The target is the E1B small T-antigen, an adenovirus protein that blocks host cell death. The site is a largely helical surface bordered by loops, mixing nonpolar side chains with polar and charged ones.

Target sequence: MEYWSELQNYQSLRRLLELASARTSTCWRFCFGSTLSNVVYRVKQEYSSRFSELLARYPAVFVSLDLGHHVYFQEAVVRYLDFSTPGRAVSAIAFICFVLDRWSAQTRLSPGYTLDYLTMSLWRAMLRKRRVSGFSPARPPHGLDPVLEESELEEEENPRAGLDPPAE

Starting minibinder, 68 residues: SPSKEERDKMEAEIMLAKFLMKKEPNAEDIKKFLEKLKKKFGKNNKGYKDVKEFLKDYLGDKYPEVFQ

A model of the two together, with the target as the first chain:
């Protein structure tokens, strides 16, 4: 049972998201970033086009977030986050950090609120997946029968396309 | 202007990001990646050490033979 210390509590996760976000200057991230926050930032930048394509499938996402209609974001995005491998975990965190950047750029809600909402969403998803991943297969069945699903981020494995980069 | 150590750290982190995104790593993949970093930066390089510790923290229980 080894895992990164930044994922062990809410405040560490919040700091990770903030350090990897556009709110943190390149100089500040260089001086105070951890290996994990720097890797999340790099994945966010490298796969930003793919993350943008994923968000384009949900055109009402930011309006819904601004209005407090959280079910839409939770069902469209958070439900499908996958932390089963290091790459999937980094990609999930990077995607939420990308959402933070795009939401912050267009919302009137405070910077603290947007960061806390997305941190809490990610934190709850990670806690939920720990309880479920011991019982669920690695791939989500499309079964509407089991209630224990959660790694189905998509109607499409677009996370897979963004998480499995083309050969370089 | 960044120092050599700072540039090496950034480059090692970019290499780690690309490694993590390519595929689910197995023990051999991790060994080859760490050897590549060690050859590129040297065994005493802070960037290499930080990346090795990062992977050990996440995968060390699953692949202990890689990190001994």
């Amino acid at each position: 049972m080894e895992y990164w210390s930044e994922l062990q509590n809410y405040q560490s996760l919040r700091r990770l998201l903030e350090l990897a976000s556009a709110r943190t200057s390149t100089c500040w991230r260089f001086c105070f970033g951890s290996t994990l926050s720097n890797v999340v930032y790099r994945v966010k930048q490298e796969y930003s086009s793919r993350f943008s394509e994923l968000l384009a499938r949900y055109p009402a996402v930011f309006v819904s977030l601004d209005l407090g209609h959280h079910v839409y974001f939770q069902e469209a995005v958070v439900r499908y986050l996958d932390f089963s491998t290091p790459g999937r975990a980094v990609s999930a965190i990077a995607f939420i950090c990308f959402v933070l950047d795009r939401w912050s750029a267009q919302t009137r809600l405070s910077p603290g609120y947007t960061l806390d909402y997305l941190t809490m969403s990610l934190w709850r998803a990670m806690l939920r997946k720990r309880r479920v991943s011991g019982f669920s297969p690695a791939r989500p069945p499309h079964g509407l029968d089991p209630v224990l699903e959660e790694s189905e981020l998509e109607e499409e494995e677009n996370p897979r396309a963004g998480l499995d980069p083309p050969a370089e | 202007s960044p120092s050599k150590e700072e540039r090496d750290k950034m480059e090692a982190e970019i290499m780690l990001a690309k490694f993590l995104m390519k595929k689910e790593p197995n023990a051999e993949d991790i060994k080859k990646f760490l050897e590549k970093l060690k050859k590129k930066f040297g065994k005493n390089n802070k960037g290499y050490k930080d990346v090795k510790e990062f992977l050990k923290d996440y995968l060390g229980d699953k692949y202990p033979e890689v990190f001994q």

All structures and outcomes here reflect a computational view of the interface, not laboratory measurements. Each mutant carries one or more swaps in the binder and is compared with the template, meaning the best design so far.

## Mutant 1: E6D

What does shortening an acidic side chain in helix 1 with E6D do?

Prediction: Essentially no change. Aspartate keeps the charge of glutamate with one carbon less, and the binder has no reliable placement on the target with either. The starting design remains the template.

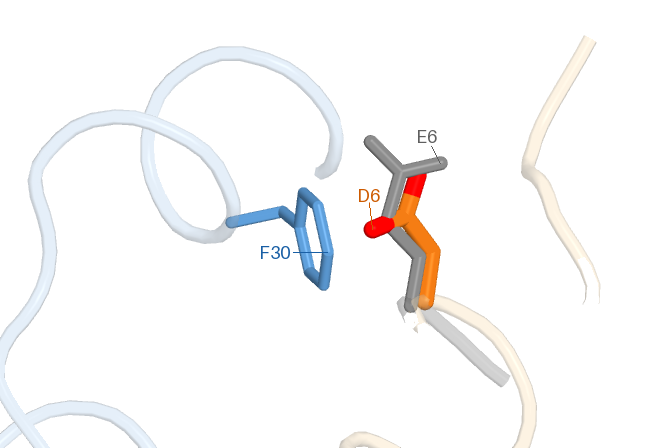
E6D with target F30, showing the old side chain in gray, the new one in orange and the target residue in blue. Each close-up shows one of several predicted models, with close polar atoms joined by dashes; the discussion ignores those that don't recur across predictions.

## Mutant 2: L16Y, K18Q, D61N

How do L16Y and K18Q in helix 1 fare alongside D61N in helix 3?

Prediction: A predicted loss, so the template stays. The swaps add an aromatic ring and neutralize two charges, but neither design docks convincingly, leaving no contacts to explain the difference.

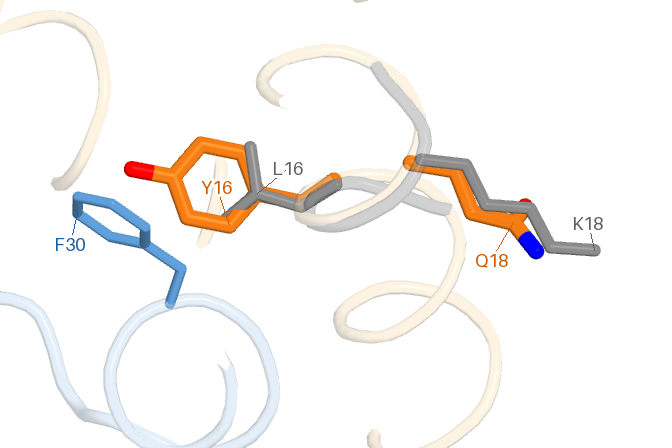
L16Y and K18Q with target F30, the old binder laid onto the new pose.

## Mutant 3: M21V, K22W, K23N

What if M21V, K22W and K23N remodel the end of helix 1 and the adjoining loop?

Prediction: This mutant comes out behind and is dropped. A flexible methionine becomes a short, branched valine, and two lysines give way to neutral residues. The binder's position remains uncertain, and no single swap can be blamed.

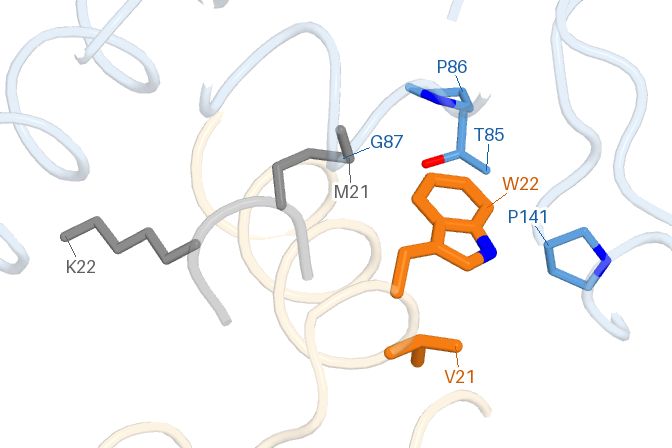
M21V and K22W with target T85, P86, G87 and P141, the old binder overlaid on the new pose.

## Mutant 4: M21F

What does M21F do on its own?

Prediction: It brings a predicted loss, and methionine stays. Phenylalanine is also hydrophobic, but bulkier and more rigid. Shape may therefore matter at this helix 1 position, though there is no dependable pose to confirm it.

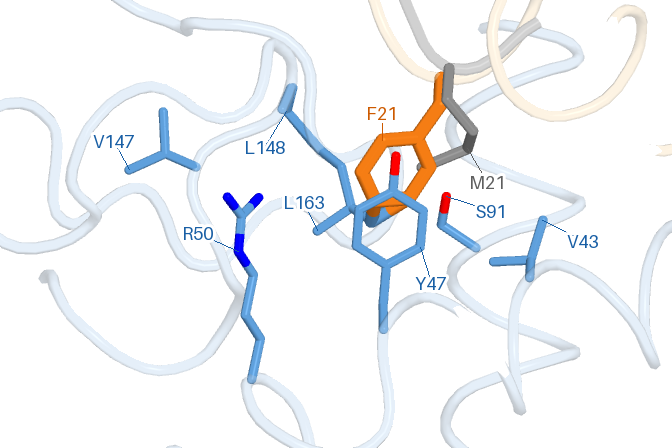
M21F with target residues including V43, Y47, R50 and S91.

## Mutant 5: L59Y

How does the binder respond to L59Y in helix 3?

Prediction: With a large predicted gain. The binder now takes a defined position, with its Y59 resting against target P86. Aromatic faces often stack well on proline rings, so tyrosine may supply an anchor that leucine cannot. This mutant becomes the template.

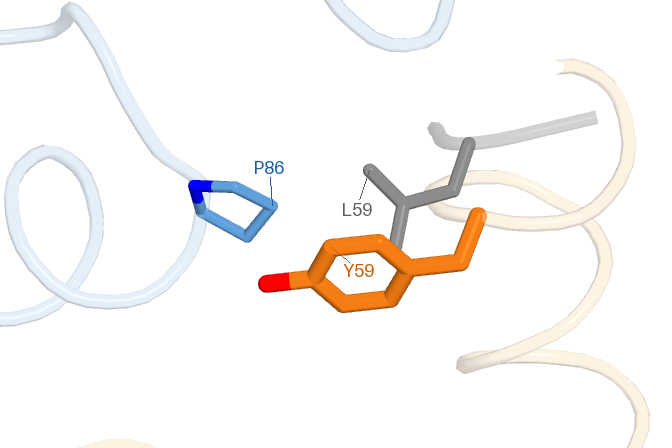
L59Y with target P86.

## Mutant 6: F54L

What follows when F54L trades a ring for a branched side chain in helix 3?

Prediction: The mutant falls behind, and the template keeps F54. Phenylalanine lies against target T35 and L36, while leucine touches both and also reaches target Y3. The contacts do not explain the loss, and touching more residues need not mean a better fit.

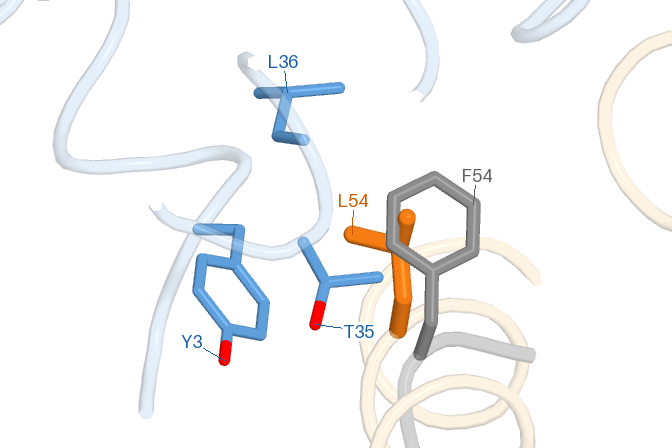
F54L with target Y3, T35 and L36.

## Mutant 7: E6I, L20H, M21Y

What is the combined effect of E6I, L20H and M21Y in helix 1?

Prediction: A large predicted loss, and none is kept. In the template, binder E6 meets target F30, binder L20 grazes target V39, G87 and V90, and binder M21 nestles among target V43, Y47, G87, V90 and S91. The mutant has no reliable pose. Tyrosine may crowd the methionine's niche, or histidine may be too polar for its surroundings, but the effects cannot be separated.

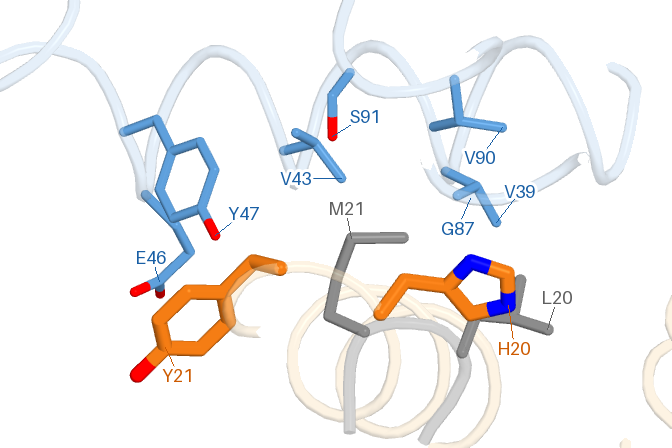
M21Y and L20H with target residues including V39, V43, Y47, G87 and V90.

## Mutant 8: A17P

What happens when A17P places a proline in helix 1?

Prediction: The design comes out far behind, so alanine stays. Binder A17 lightly brushes target V39, R42 and V43, whereas the mutant cannot be placed with confidence. Proline lacks the backbone hydrogen that helical bonding needs, and it probably distorts the helix where it faces the target.

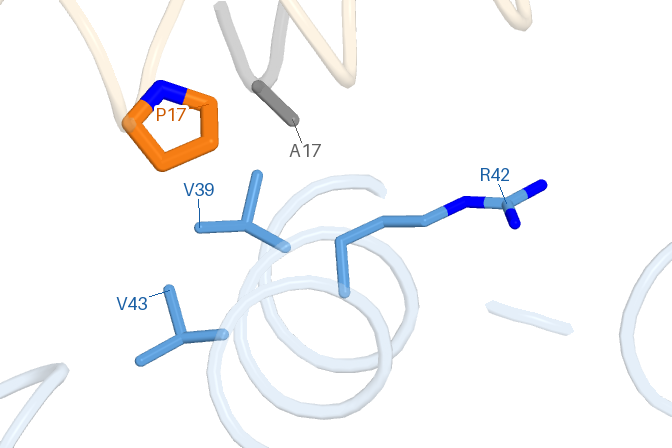
A17P with target V39, R42 and V43.

## Mutant 9: E6Q, E13A, D61P

What comes of removing three negative charges through E6Q, E13A and D61P?

Prediction: A large predicted gain, and all three swaps enter the template. In helix 1, position 6 moves from target F30 to C31, and A13 still sits against target N38 without glutamate's hydrogen bond. In helix 3, D61 only skims target M1, and P61 has no lasting contact.

The binder also shifts. Its P2, M10 and A17 now press against target F30, N38 and V39 respectively, while its M21 leaves target S91. A small residue at 13 may let the helix settle closer, but the credit belongs to the set.

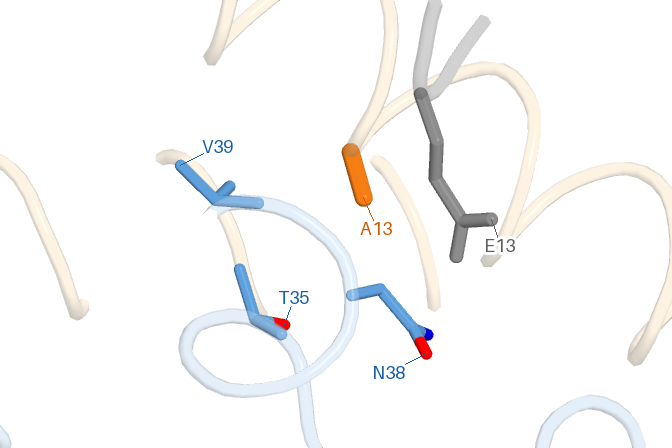
E13A with target T35, N38 and V39.

## Mutant 10: M10T

How does M10T in helix 1 compare with the template?

Prediction: It comes out far behind and is discarded. Methionine spans target R29, F30 and N38, but threonine reaches only F30. Binder Q6 also loses target C31, and binder D57 loses both target E2 and a hydrogen bond to the backbone of target Y3. Methionine's long, flexible chain seems to help seat the whole binder.

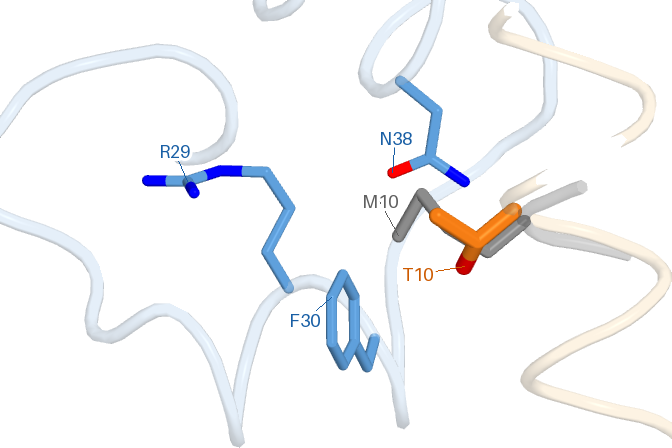
M10T with target R29, F30 and N38.

## Mutant 11: F54L

What does F54L do in a template carrying E6Q, E13A and D61P?

Prediction: Here it gives a large predicted gain and is adopted. Binder F54 touches target Y3 and L36, whereas L54 fits against target W4, T35 and L36, with its backbone hydrogen bonded to W4. Binder L20 also picks up target W4. Binder D57 exchanges target E2 and Y3 for hydrogen bonds to the backbone and side chain of target S5.

The same swap loses in mutant 6, so its value depends on context. In the shifted pose, the smaller leucine may make room for the target's tryptophan.

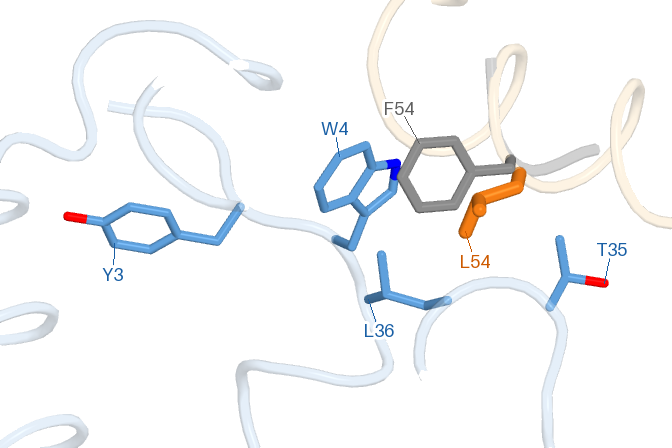
F54L with target Y3, W4, T35 and L36.

## Mutant 12: L16Q, E24Q, Y58F

Where do L16Q in helix 1, E24Q in the following loop and Y58F in helix 3 leave the design?

Prediction: Far behind the template, which stands. Before the swaps, binder L16 covers target V39, binder E24 meets target T85, and binder Y58 lies against target E2, Y3, W4 and P86. Afterward the docking is uncertain. A polar glutamine facing valine is one plausible cause, though the lost charge or hydroxyl could contribute.

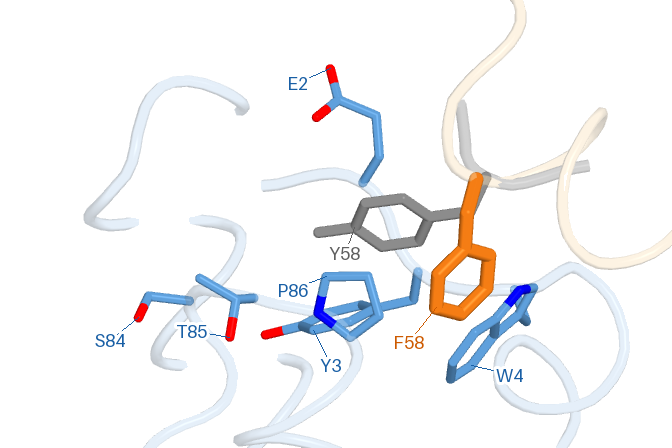
Y58F with target E2, Y3, W4, S84, T85 and P86, the mutant laid onto the template's pose.

## Mutant 13: D50L

What if D50L makes an acidic position in helix 3 hydrophobic?

Prediction: The result is a large predicted loss, and aspartate is retained. Binder D50 makes only glancing contact with target T35, yet the leucine mutant has no settled pose. So faint a contact does not account for the outcome. Aspartate may instead support the binder's own fold or suit a position exposed to water.

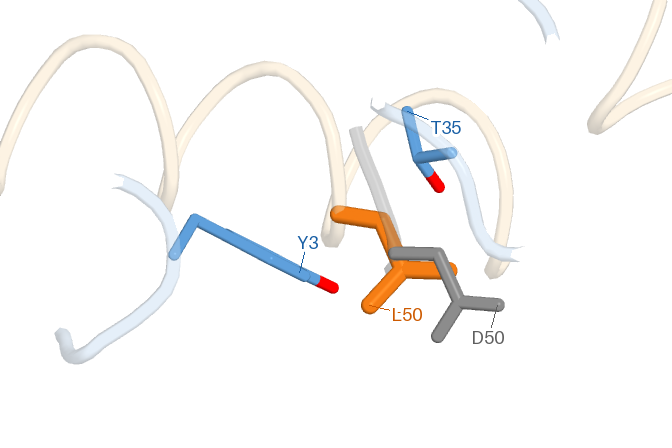
D50L with target Y3 and T35.

## Mutant 14: A17L, M21L, Y59F

How do A17L and M21L in helix 1 combine with Y59F in helix 3?

Prediction: Together they come out far behind and are set aside. The template's A17 sits against target V39 and R42, its M21 against target V43, Y47 and G87, and its Y59 against target P86. No trustworthy pose survives the swaps. Leucine may be too big for position 17, although the new shape at 21 or the missing hydroxyl at 59 may also matter.

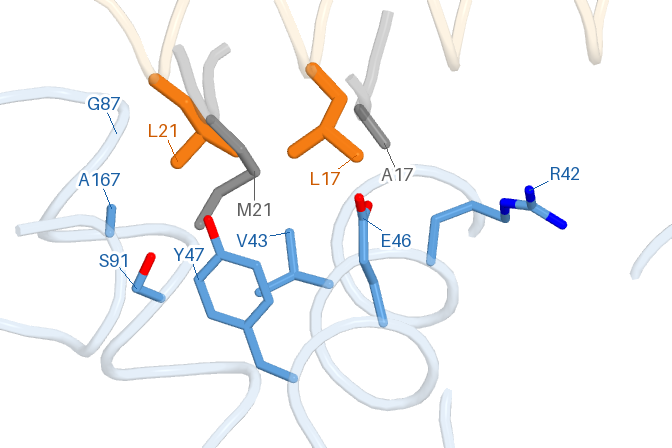
M21L and A17L with target residues including R42, V43, Y47 and G87.

## Mutant 15: Y58M

What changes when Y58M replaces a helix 3 ring with a flexible chain?

Prediction: The two designs finish about level, and the template keeps tyrosine. Methionine holds on to target W4 and P86 but gives up target E2 and Y3. As the pose shifts, binder M21 gains target V90, while binder L20 and L54 lose their contacts with target W4. The rearranged packing may offset what is lost.

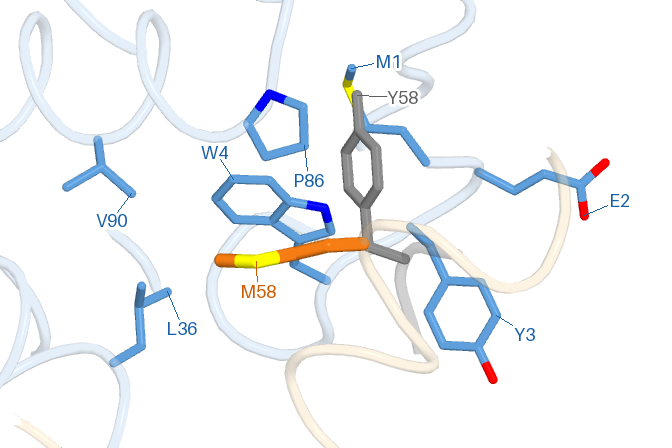
Y58M with target residues including E2, Y3, W4, P86 and V90.

## Mutant 16: M21N, K38E, P64K

What results from M21N in helix 1, K38E in helix 2 and P64K in a loop?

Prediction: A large predicted loss, leaving the template unchanged. Binder N21 touches and hydrogen bonds to target Y47 but lacks methionine's contacts with target V43 and G87. Binder D57 loses packing and a hydrogen bond with target S5, and binder Y58 loses target Y3. Positions 38 and 64 make no lasting target contact in either design, so lost nonpolar packing at 21 is the likeliest cause, though indirect effects remain possible.

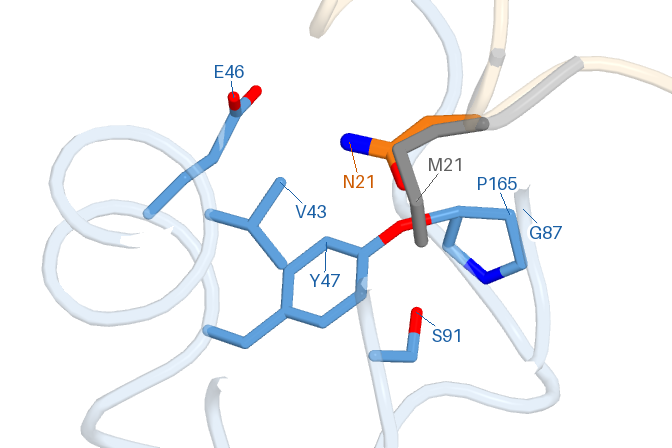
M21N with target residues including V43, Y47 and G87.

## The overall best design

Mutant 11 ranks highest, far ahead of the start in the prediction and with a confidently modelled interface. It carries E6Q, E13A, F54L, L59Y and D61P.

Its sequence: SPSKEQRDKMEAAIMLAKFLMKKEPNAEDIKKFLEKLKKKFGKNNKGYKDVKELLKDYYGPKYPEVFQ

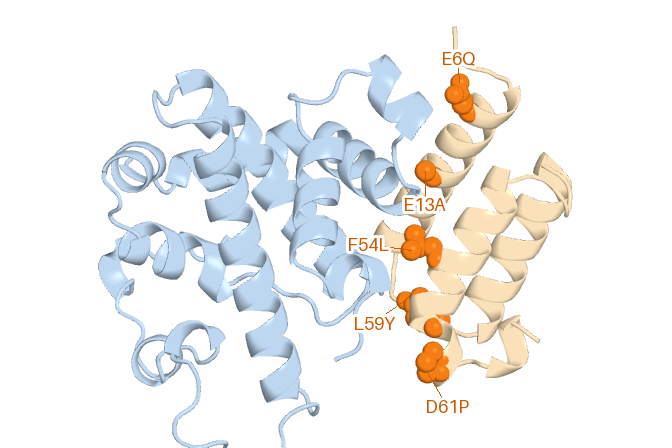
The final complex, with the target in pale blue, the binder in pale orange and side chains that differ from the start as orange spheres.

## What does this target want from a binder?

Along binder helix 1, the predictions favor long, flexible methionines at 10, against target F30 and N38, and at 21, against target V43, Y47 and G87. Between them, alanines at 13 and 17 and leucine at 16 cover target N38, V39 and R42, though support for these comes mostly from combined swaps.

On binder helix 3, they favor tyrosine at 59 against target P86. Leucine is preferred at 54, beside target W4, T35 and L36, but only in the template carrying E6Q, E13A and D61P. Binder D57 supplies hydrogen bonds to target S5, and position 58 accepts tyrosine or methionine against target W4 and P86.

The predictions argue against proline at binder position 17, threonine at 10 and leucine at 50. Replacing binder M21 also looks risky: every mutant that does so comes out behind, although only phenylalanine is tested alone.